# Point mutations in a minibinder against a Paenibacillaceae recombinase

The target is a recombinase family protein from Paenibacillaceae, or possibly one domain of it.

Target sequence: MARLGYIRCRRKQDIEEFKVVSHAEKLFIDLINEIGETGGKELKEMMNTLSLSDTLVLRSLSEVADNVSDLRLFLSTIRNLNVELVLLDSRNKRFLTDDSFETLSFIFDFVEEKQRIAEIRLRKIGRKLLLYPTDFLKVYGEYKSGAYNSNDAAKLLGINAHRFRELVRTFEA

Starting binder sequence: SEEIERNAKEIKELSILLKELLLAQTESEEMKKLIREFVDEQYEEYLKLYEEGIHLTPKEYFKNFIEGFRKFIEKNQ

Predicted starting complex, target first:
């Protein structure tokens, strides 16, 4: 039985804070752009790593699904594996409570957040925002340790050096 | 439009999810029957509104669902 953590975030500080509050033994991190988009590779790896009776720590349900269909699939997996789901952004922190209205409130918060994101995307129409490269965190760590200069790091990620420096500034802000 | 169709799909999935979550809250077969009837009634009301040209968003559907659930609880208390 393991304690796993998953977070979708944009900044290094979010990761550092989540490490402290989640007490996760293993952490899966997907980096998101300005409107919350990500490739989701780490979510898939986390779901493949989940085992019977694990504990999974999230900030909210909105981080593990883009729509209700995906949320249903996620929750089905959690239930089938008897995983304890901990939600840090909620008052109760534990999903499934004795109070049906509190259980419903987690789903309402999910629906409300997805509507808010959809409205934000409509306001930003006409601009295509780029995703963080899939291996950004790995390459970033090696870059900060001195293994690569920014040009080398950019090549490894398949982006130009200017874009890499922009991502570092965004990540470190 | 695409938005109306997307919302309709989301509301269908939401109805199924809410049924599953509420059924998990009880072991009583009598209460499970009442819950299934309640959830199905809420979804049928949505479909009736849809046919009349009233196209709810998932948030609006959920608000109606919550209000109906409050009455359901009071009635079956």
């Amino acid at each position: 039985m393991a304690r796993l953590g998953y977070i979708r975030c944009r900044r290094k500080q979010d990761i550092e804070e989540f490490k402290v509050v989640s007490h996760a033994e293993k952490l899966f991190i997907d980096l998101i752009n300005e409107i919350g988009e990500t490739g989701g590779k780490e979510l898939k790896e986390m779901m493949n790593t989940l085992s019977l009776s694990d504990t999974l720590v999230l900030r909210s349900l909105s981080e593990v699904a883009d729509n209700v269909s995906d949320l249903r699939l996620f929750l089905s997996t959690i239930r089938n594996l008897n995983v304890e789901l901990v939600l840090l952004d909620s008052r109760n922190k534990r999903f499934l409570t004795d109070d049906s209205f509190e259980t419903l409130s987690f789903i309402f918060d999910f629906v409300e957040e997805k509507q808010r994101i959809a409205e934000i995307r409509l306001r930003k129409i006409g601009r295509k925002l780029l995703l963080y490269p899939t291996d950004f965190l790995k390459v970033y760590g090696e870059y900060k340790s001195g293994a690569y200069n920014s040009n080398d790091a950019a090549k490894l990620l398949g982006i130009n050096a200017h874009r890499f420096r922009e991502l570092v500034r965004t990540f470190e802000a | 439009s695409e938005e109306i169709e997307r919302n309709a799909k989301e509301i269908k999935e939401l109805s199924i999810l809410l049924k599953e979550l509420l059924l998990a809250q009880t072991e009583s077969e009598e209460m499970k029957k009442l819950i299934r009837e309640f959830v199905d009634e809420q979804y049928e009301e949505y479909l009736k509104l849809y046919e009349e040209g009233i196209h709810l968003t998932p948030k609006e559907y959920f608000k109606n669902f919550i209000e109906g659930f409050r009455k359901f609880i009071e009635k079956n208390q």

All structures and binding outcomes here are computed predictions, with no affinity measurements behind them.

## 1. Arg70 to Glu

Arg70, in binder helix 3, rests against the target's Phe101. According to the prediction, the Glu70 variant binds better than the starting design, and it becomes the working design.

Glu70 keeps the Phe101 contact. Elsewhere, binder Gln25 gains hydrogen bonds to the target's Thr103 and Thr97 backbone, and binder Leu21 reaches Thr103, while Ile66 leaves the target's Leu104. The benefit may come from this resettling, since the local contact does not explain it.

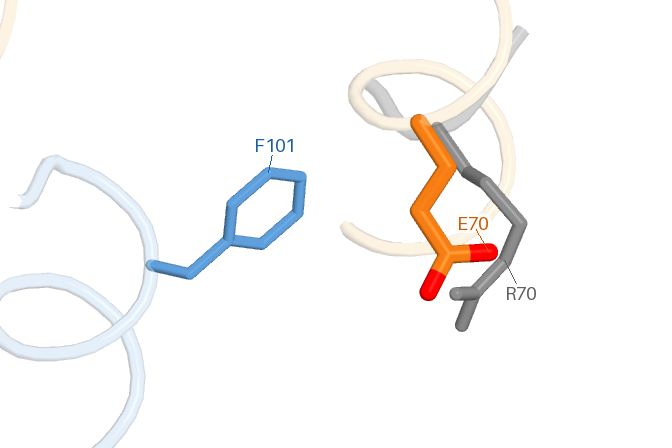
Arg70 to Glu beside Phe101, with the old side chain gray, the new one orange and target residues blue. These views use one predicted model apiece and draw its polar contacts as dashes; the text counts only contacts that most of the models share.

## 2. Leu14 to Glu

Leu14, in binder helix 1, touches the target's Val111. The predicted outcome of Glu here is a large loss of binding, so Leu14 stays.

The variant cannot be placed reliably on the target. A carboxylate is costly to strip of water, and a nonpolar neighbor such as valine probably offers no compensation.

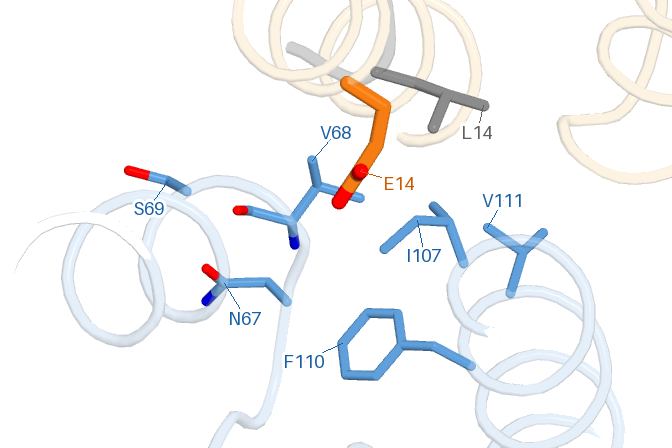
Leu14 to Glu, overlaid on the earlier pose, near the target's Val68, Ile107 and Val111.

## 3. Leu17 to Tyr

Leu17, in binder helix 1, sits among the target's Val68, Leu71, Arg72 and Ile107. According to the structural model, Tyr sharply decreases binding, and the mutation is dropped.

No dependable bound arrangement emerges. The rigid ring may be too bulky for this largely nonpolar site.

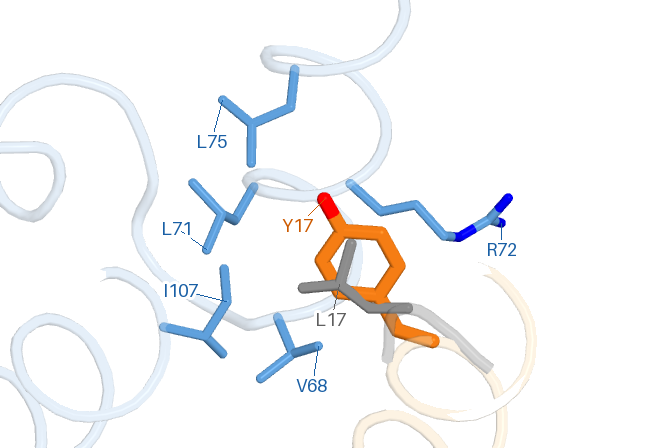
Leu17 to Tyr among the target's Val68, Leu71, Arg72, Leu75 and Ile107.

## 4. Leu17 to Trp

This mutation replaces the same leucine, which contacts the target's Val68, Leu71, Arg72 and Ile107. Once Trp is in the sequence, affinity is expected to be much lower. The working design keeps Leu17.

Trp17 retains those neighbors and adds Leu75, but binder Glu13 loses Val68, Ser69 and its salt bridge to Arg72. The large ring plausibly displaces this part of the helix, costing more than the added contact repays.

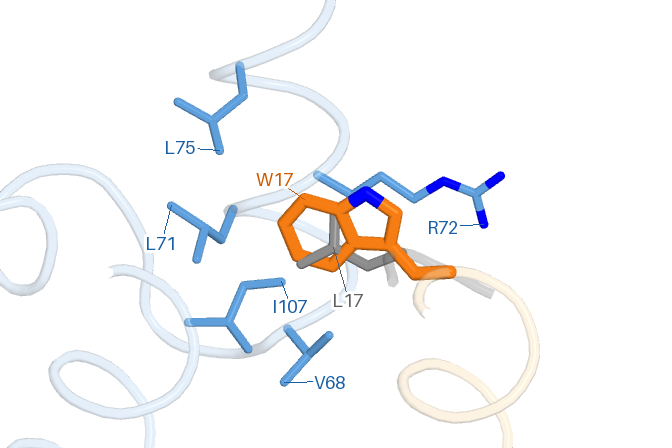
Leu17 to Trp among the target's Val68, Leu71, Arg72, Leu75 and Ile107.

## 5. Phe62 to Met

Phe62, in binder helix 3, lies against the target's Leu104, Ile107, Phe108 and Val111. In the computational screen, Met is predicted to strengthen binding, and it joins Glu70 in the working design.

Met62 keeps all but Leu104, which binder Ile66 now covers. Binder Pro58 reaches Val111 and Leu14 reaches Val68, although Leu17 loses Ile107 and Lys63 loses Phe108. A slimmer, flexible side chain may let the helices settle more comfortably onto this hydrophobic surface.

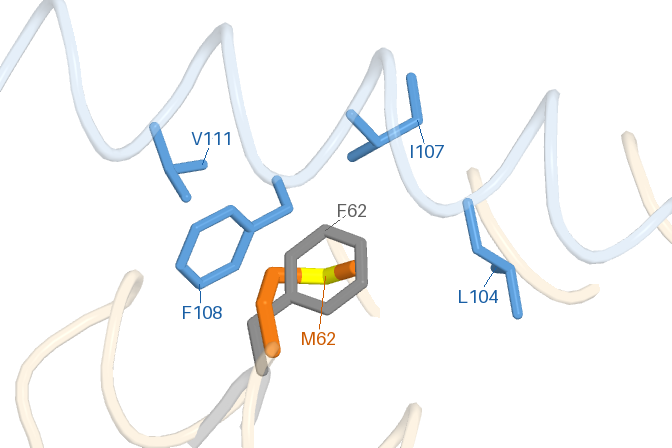
Phe62 to Met against the target's Leu104, Ile107, Phe108 and Val111.

## 6. Glu29 to Pro

Glu29, in binder helix 2, has no persistent contact with the target. According to the prediction, the Pro29 variant binds about as well as the working design, and it is not adopted.

Proline also stays clear of the target, which likely explains the indifference.

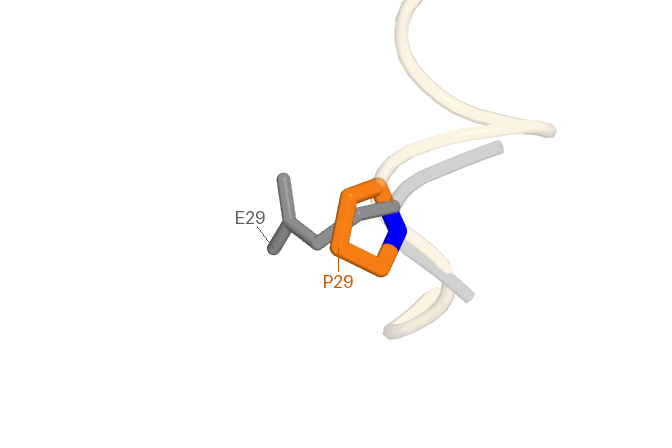
Glu29 to Pro, with no target residue close enough to draw.

## 7. Leu17 to Ile

In the current working design, Leu17 touches the target's Leu71 and Arg72. The computed outcome of Ile is a loss of binding, so leucine remains.

Ile17 touches only Arg72. Binder Glu10 loses Asn67 and its hydrogen bond to the Val68 backbone, and Pro58 loses Val111. Isoleucine branches closer to the backbone than leucine does, which may keep it from reaching Leu71.

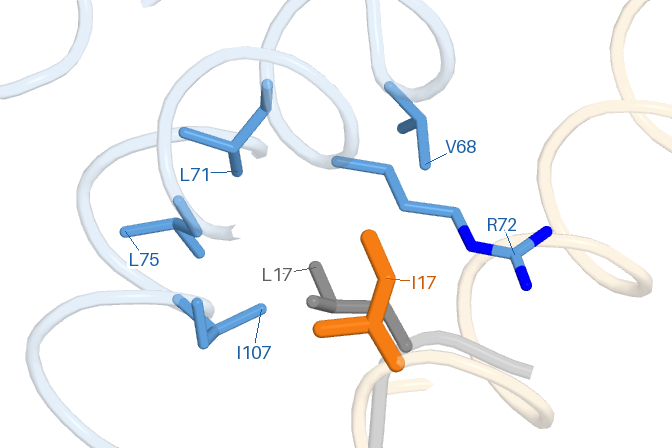
Leu17 to Ile near the target's Val68, Leu71, Arg72, Leu75 and Ile107.

## 8. Glu13 to Phe

Glu13, in binder helix 1, contacts the target's Val68 and Ser69 and forms a salt bridge with Arg72. According to the structural model, Phe leaves binding essentially unaffected. Glu13 is retained.

Phe13 keeps Val68 and Ser69 but cannot form the salt bridge, while binder Glu20 adds packing against Arg72. These changes may roughly cancel.

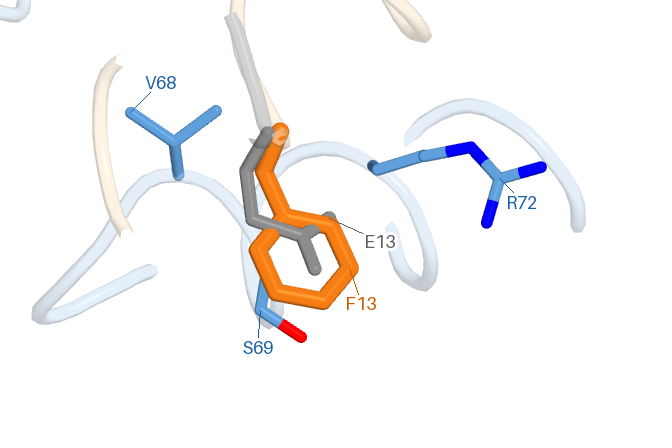
Glu13 to Phe beside the target's Val68, Ser69 and Arg72.

## 9. Glu20 to Ser

Glu20, in binder helix 1, also forms a salt bridge with the target's Arg72. With Ser in its place, affinity is expected to be about the same, and the working design stands.

Ser20 makes no lasting target contact. The lost ion pair may be worth little because Glu13 still pairs with Arg72.

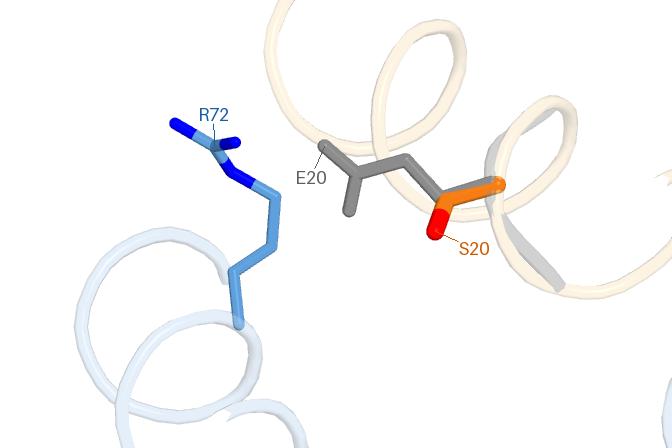
Glu20 to Ser near the target's Arg72.

## 10. Leu17 to Met

Binder Leu17, next to the target's Leu71 and Arg72, now becomes Met. The screen predicts little change in binding, and the mutation is not carried forward.

Met17 keeps both contacts and adds Val68 and Ile107, without evident benefit. Taken with Tyr, Trp and Ile, this suggests a site suited to medium-sized nonpolar side chains without a branch next to the backbone.

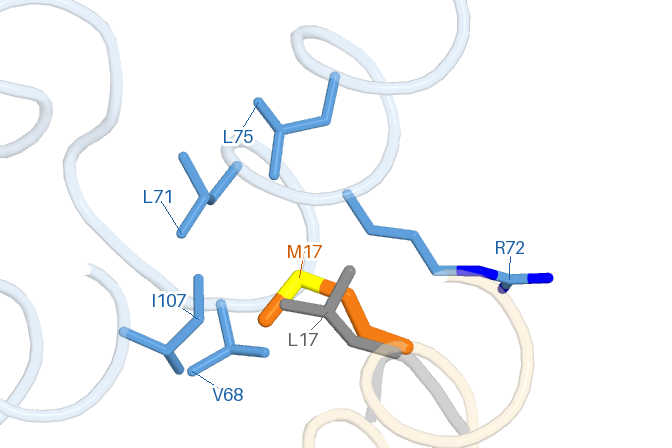
Leu17 to Met among the target's Val68, Leu71, Arg72, Leu75 and Ile107.

## 11. Gln25 to Ser

Gln25, in binder helix 1, hydrogen-bonds to the target's Ser100, Thr103 and Thr97 backbone. According to the prediction, the Ser25 variant binds much like the working design, which keeps Gln25.

The shorter serine only grazes Ser100. Water may replace the lost bonds at little cost, which also casts doubt on their role in the predicted gain from Glu70.

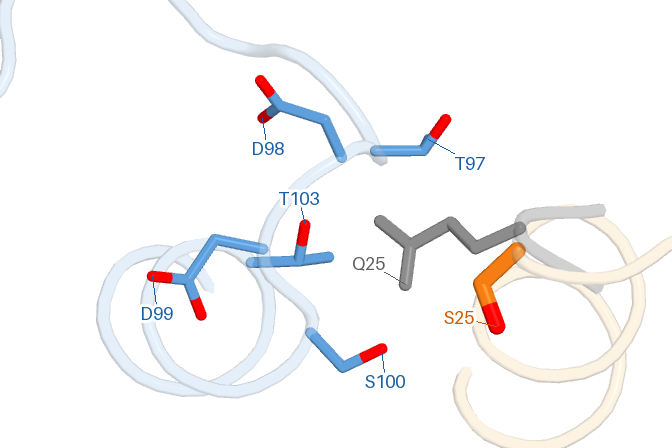
Gln25 to Ser beside target residues Thr97 to Ser100 and Thr103.

## 12. Phe65 to Arg

Phe65, in binder helix 3, leans on the target's Leu104. The modelled outcome of Arg is a large loss of binding, so Phe65 stays.

Arg65 has no stable target contact. Binder Pro58 and Met62 both lose Val111 and Gln25 loses its bond to Ser100, though Leu22 gains contact with that serine. A charge in place of the ring probably disturbs hydrophobic packing along helix 3.

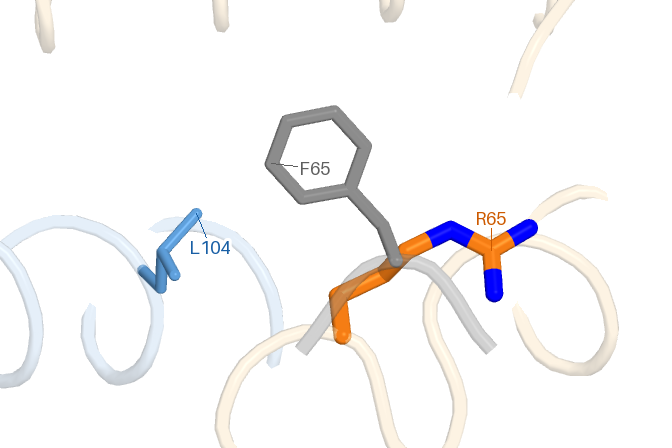
Phe65 to Arg near the target's Leu104.

## 13. Ala24 to Asp

Ala24, in binder helix 1, only brushes the target's Arg79. According to the structural model, Asp leaves binding largely unaffected, and it is not kept.

Asp24 forms a salt bridge with Arg79, but at the edge of the interface, competition from water likely limits its value.

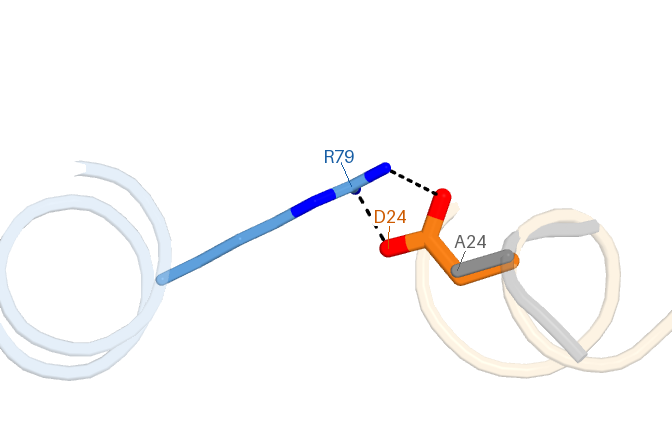
Ala24 to Asp beside the target's Arg79.

## 14. Glu10 to Phe

Glu10, in binder helix 1, touches the target's Asn67 and Val68 and hydrogen-bonds to the Val68 backbone. Once Phe is in the sequence, expected affinity is about unchanged. Glu10 remains.

Phe10 gives up Asn67 and the hydrogen bond, and contacts Val68, Val111 and Lys114. Binder Lys59 gains a backbone hydrogen bond with the target's Gln115, while Glu13, Leu14 and Pro58 lose contacts. The trade appears even.

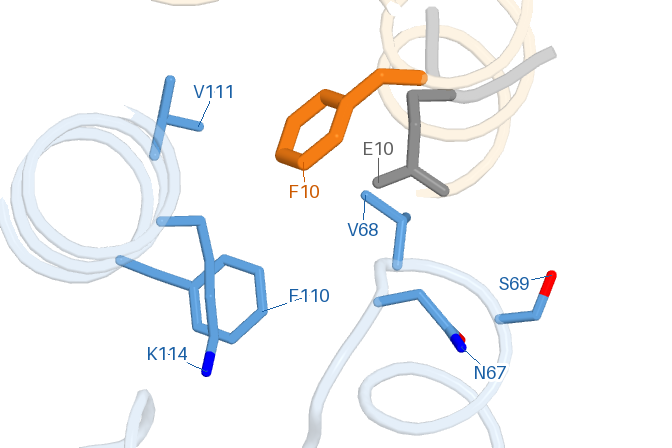
Glu10 to Phe near the target's Asn67, Val68, Val111 and Lys114.

## 15. Glu10 to Met

The same glutamate, with its contacts to the target's Asn67 and Val68, becomes Met. The screen predicts essentially unchanged binding, and the working design stands.

Met10 touches Val68 and Val111, and binder Leu17 regains Ile107, while Glu13 loses Ser69 and Pro58 loses Val111. As with Phe, nonpolar packing seems to offset the missing hydrogen bond.

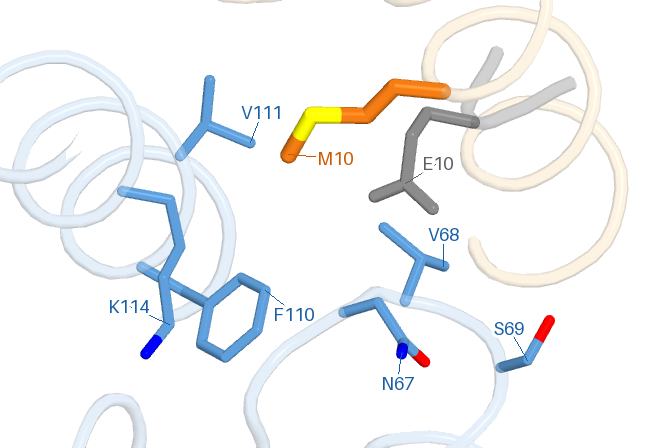
Glu10 to Met near the target's Asn67, Val68 and Val111.

## Final design and target preferences

The best design carries Arg70 to Glu and Phe62 to Met. Its interface is modelled with confidence, and its predicted binding is far better than that of the starting design.

Final sequence: SEEIERNAKEIKELSILLKELLLAQTESEEMKKLIREFVDEQYEEYLKLYEEGIHLTPKEYMKNFIEGFEKFIEKNQ

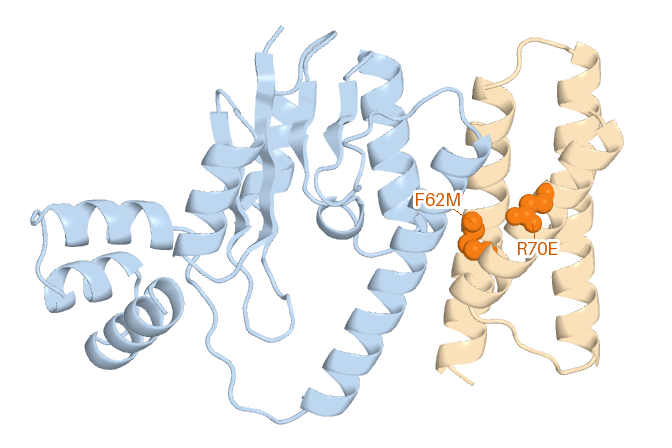
The final complex, with the target pale blue, the binder pale orange and the mutated side chains as orange spheres.

The predictions favor nonpolar coverage of the target's Val68, Leu71, Leu104, Ile107, Phe108 and Val111. On the binder, that means Leu14, Leu or Met at 17, Met over Phe at 62, and Phe65. Beside the target's Phe101, they prefer Glu to Arg at 70. Binder Leu18, Leu21, Ile66, Phe69 and Ile73 add hydrophobic contacts, and Lys59 pairs with the target's Glu112, but these positions are untested.

The polar contacts at binder positions 10, 13, 20 and 25 appear individually replaceable, and an extra salt bridge from 24 adds little. The predictions argue against Glu at 14, Arg at 65, and large aromatic rings or isoleucine at 17.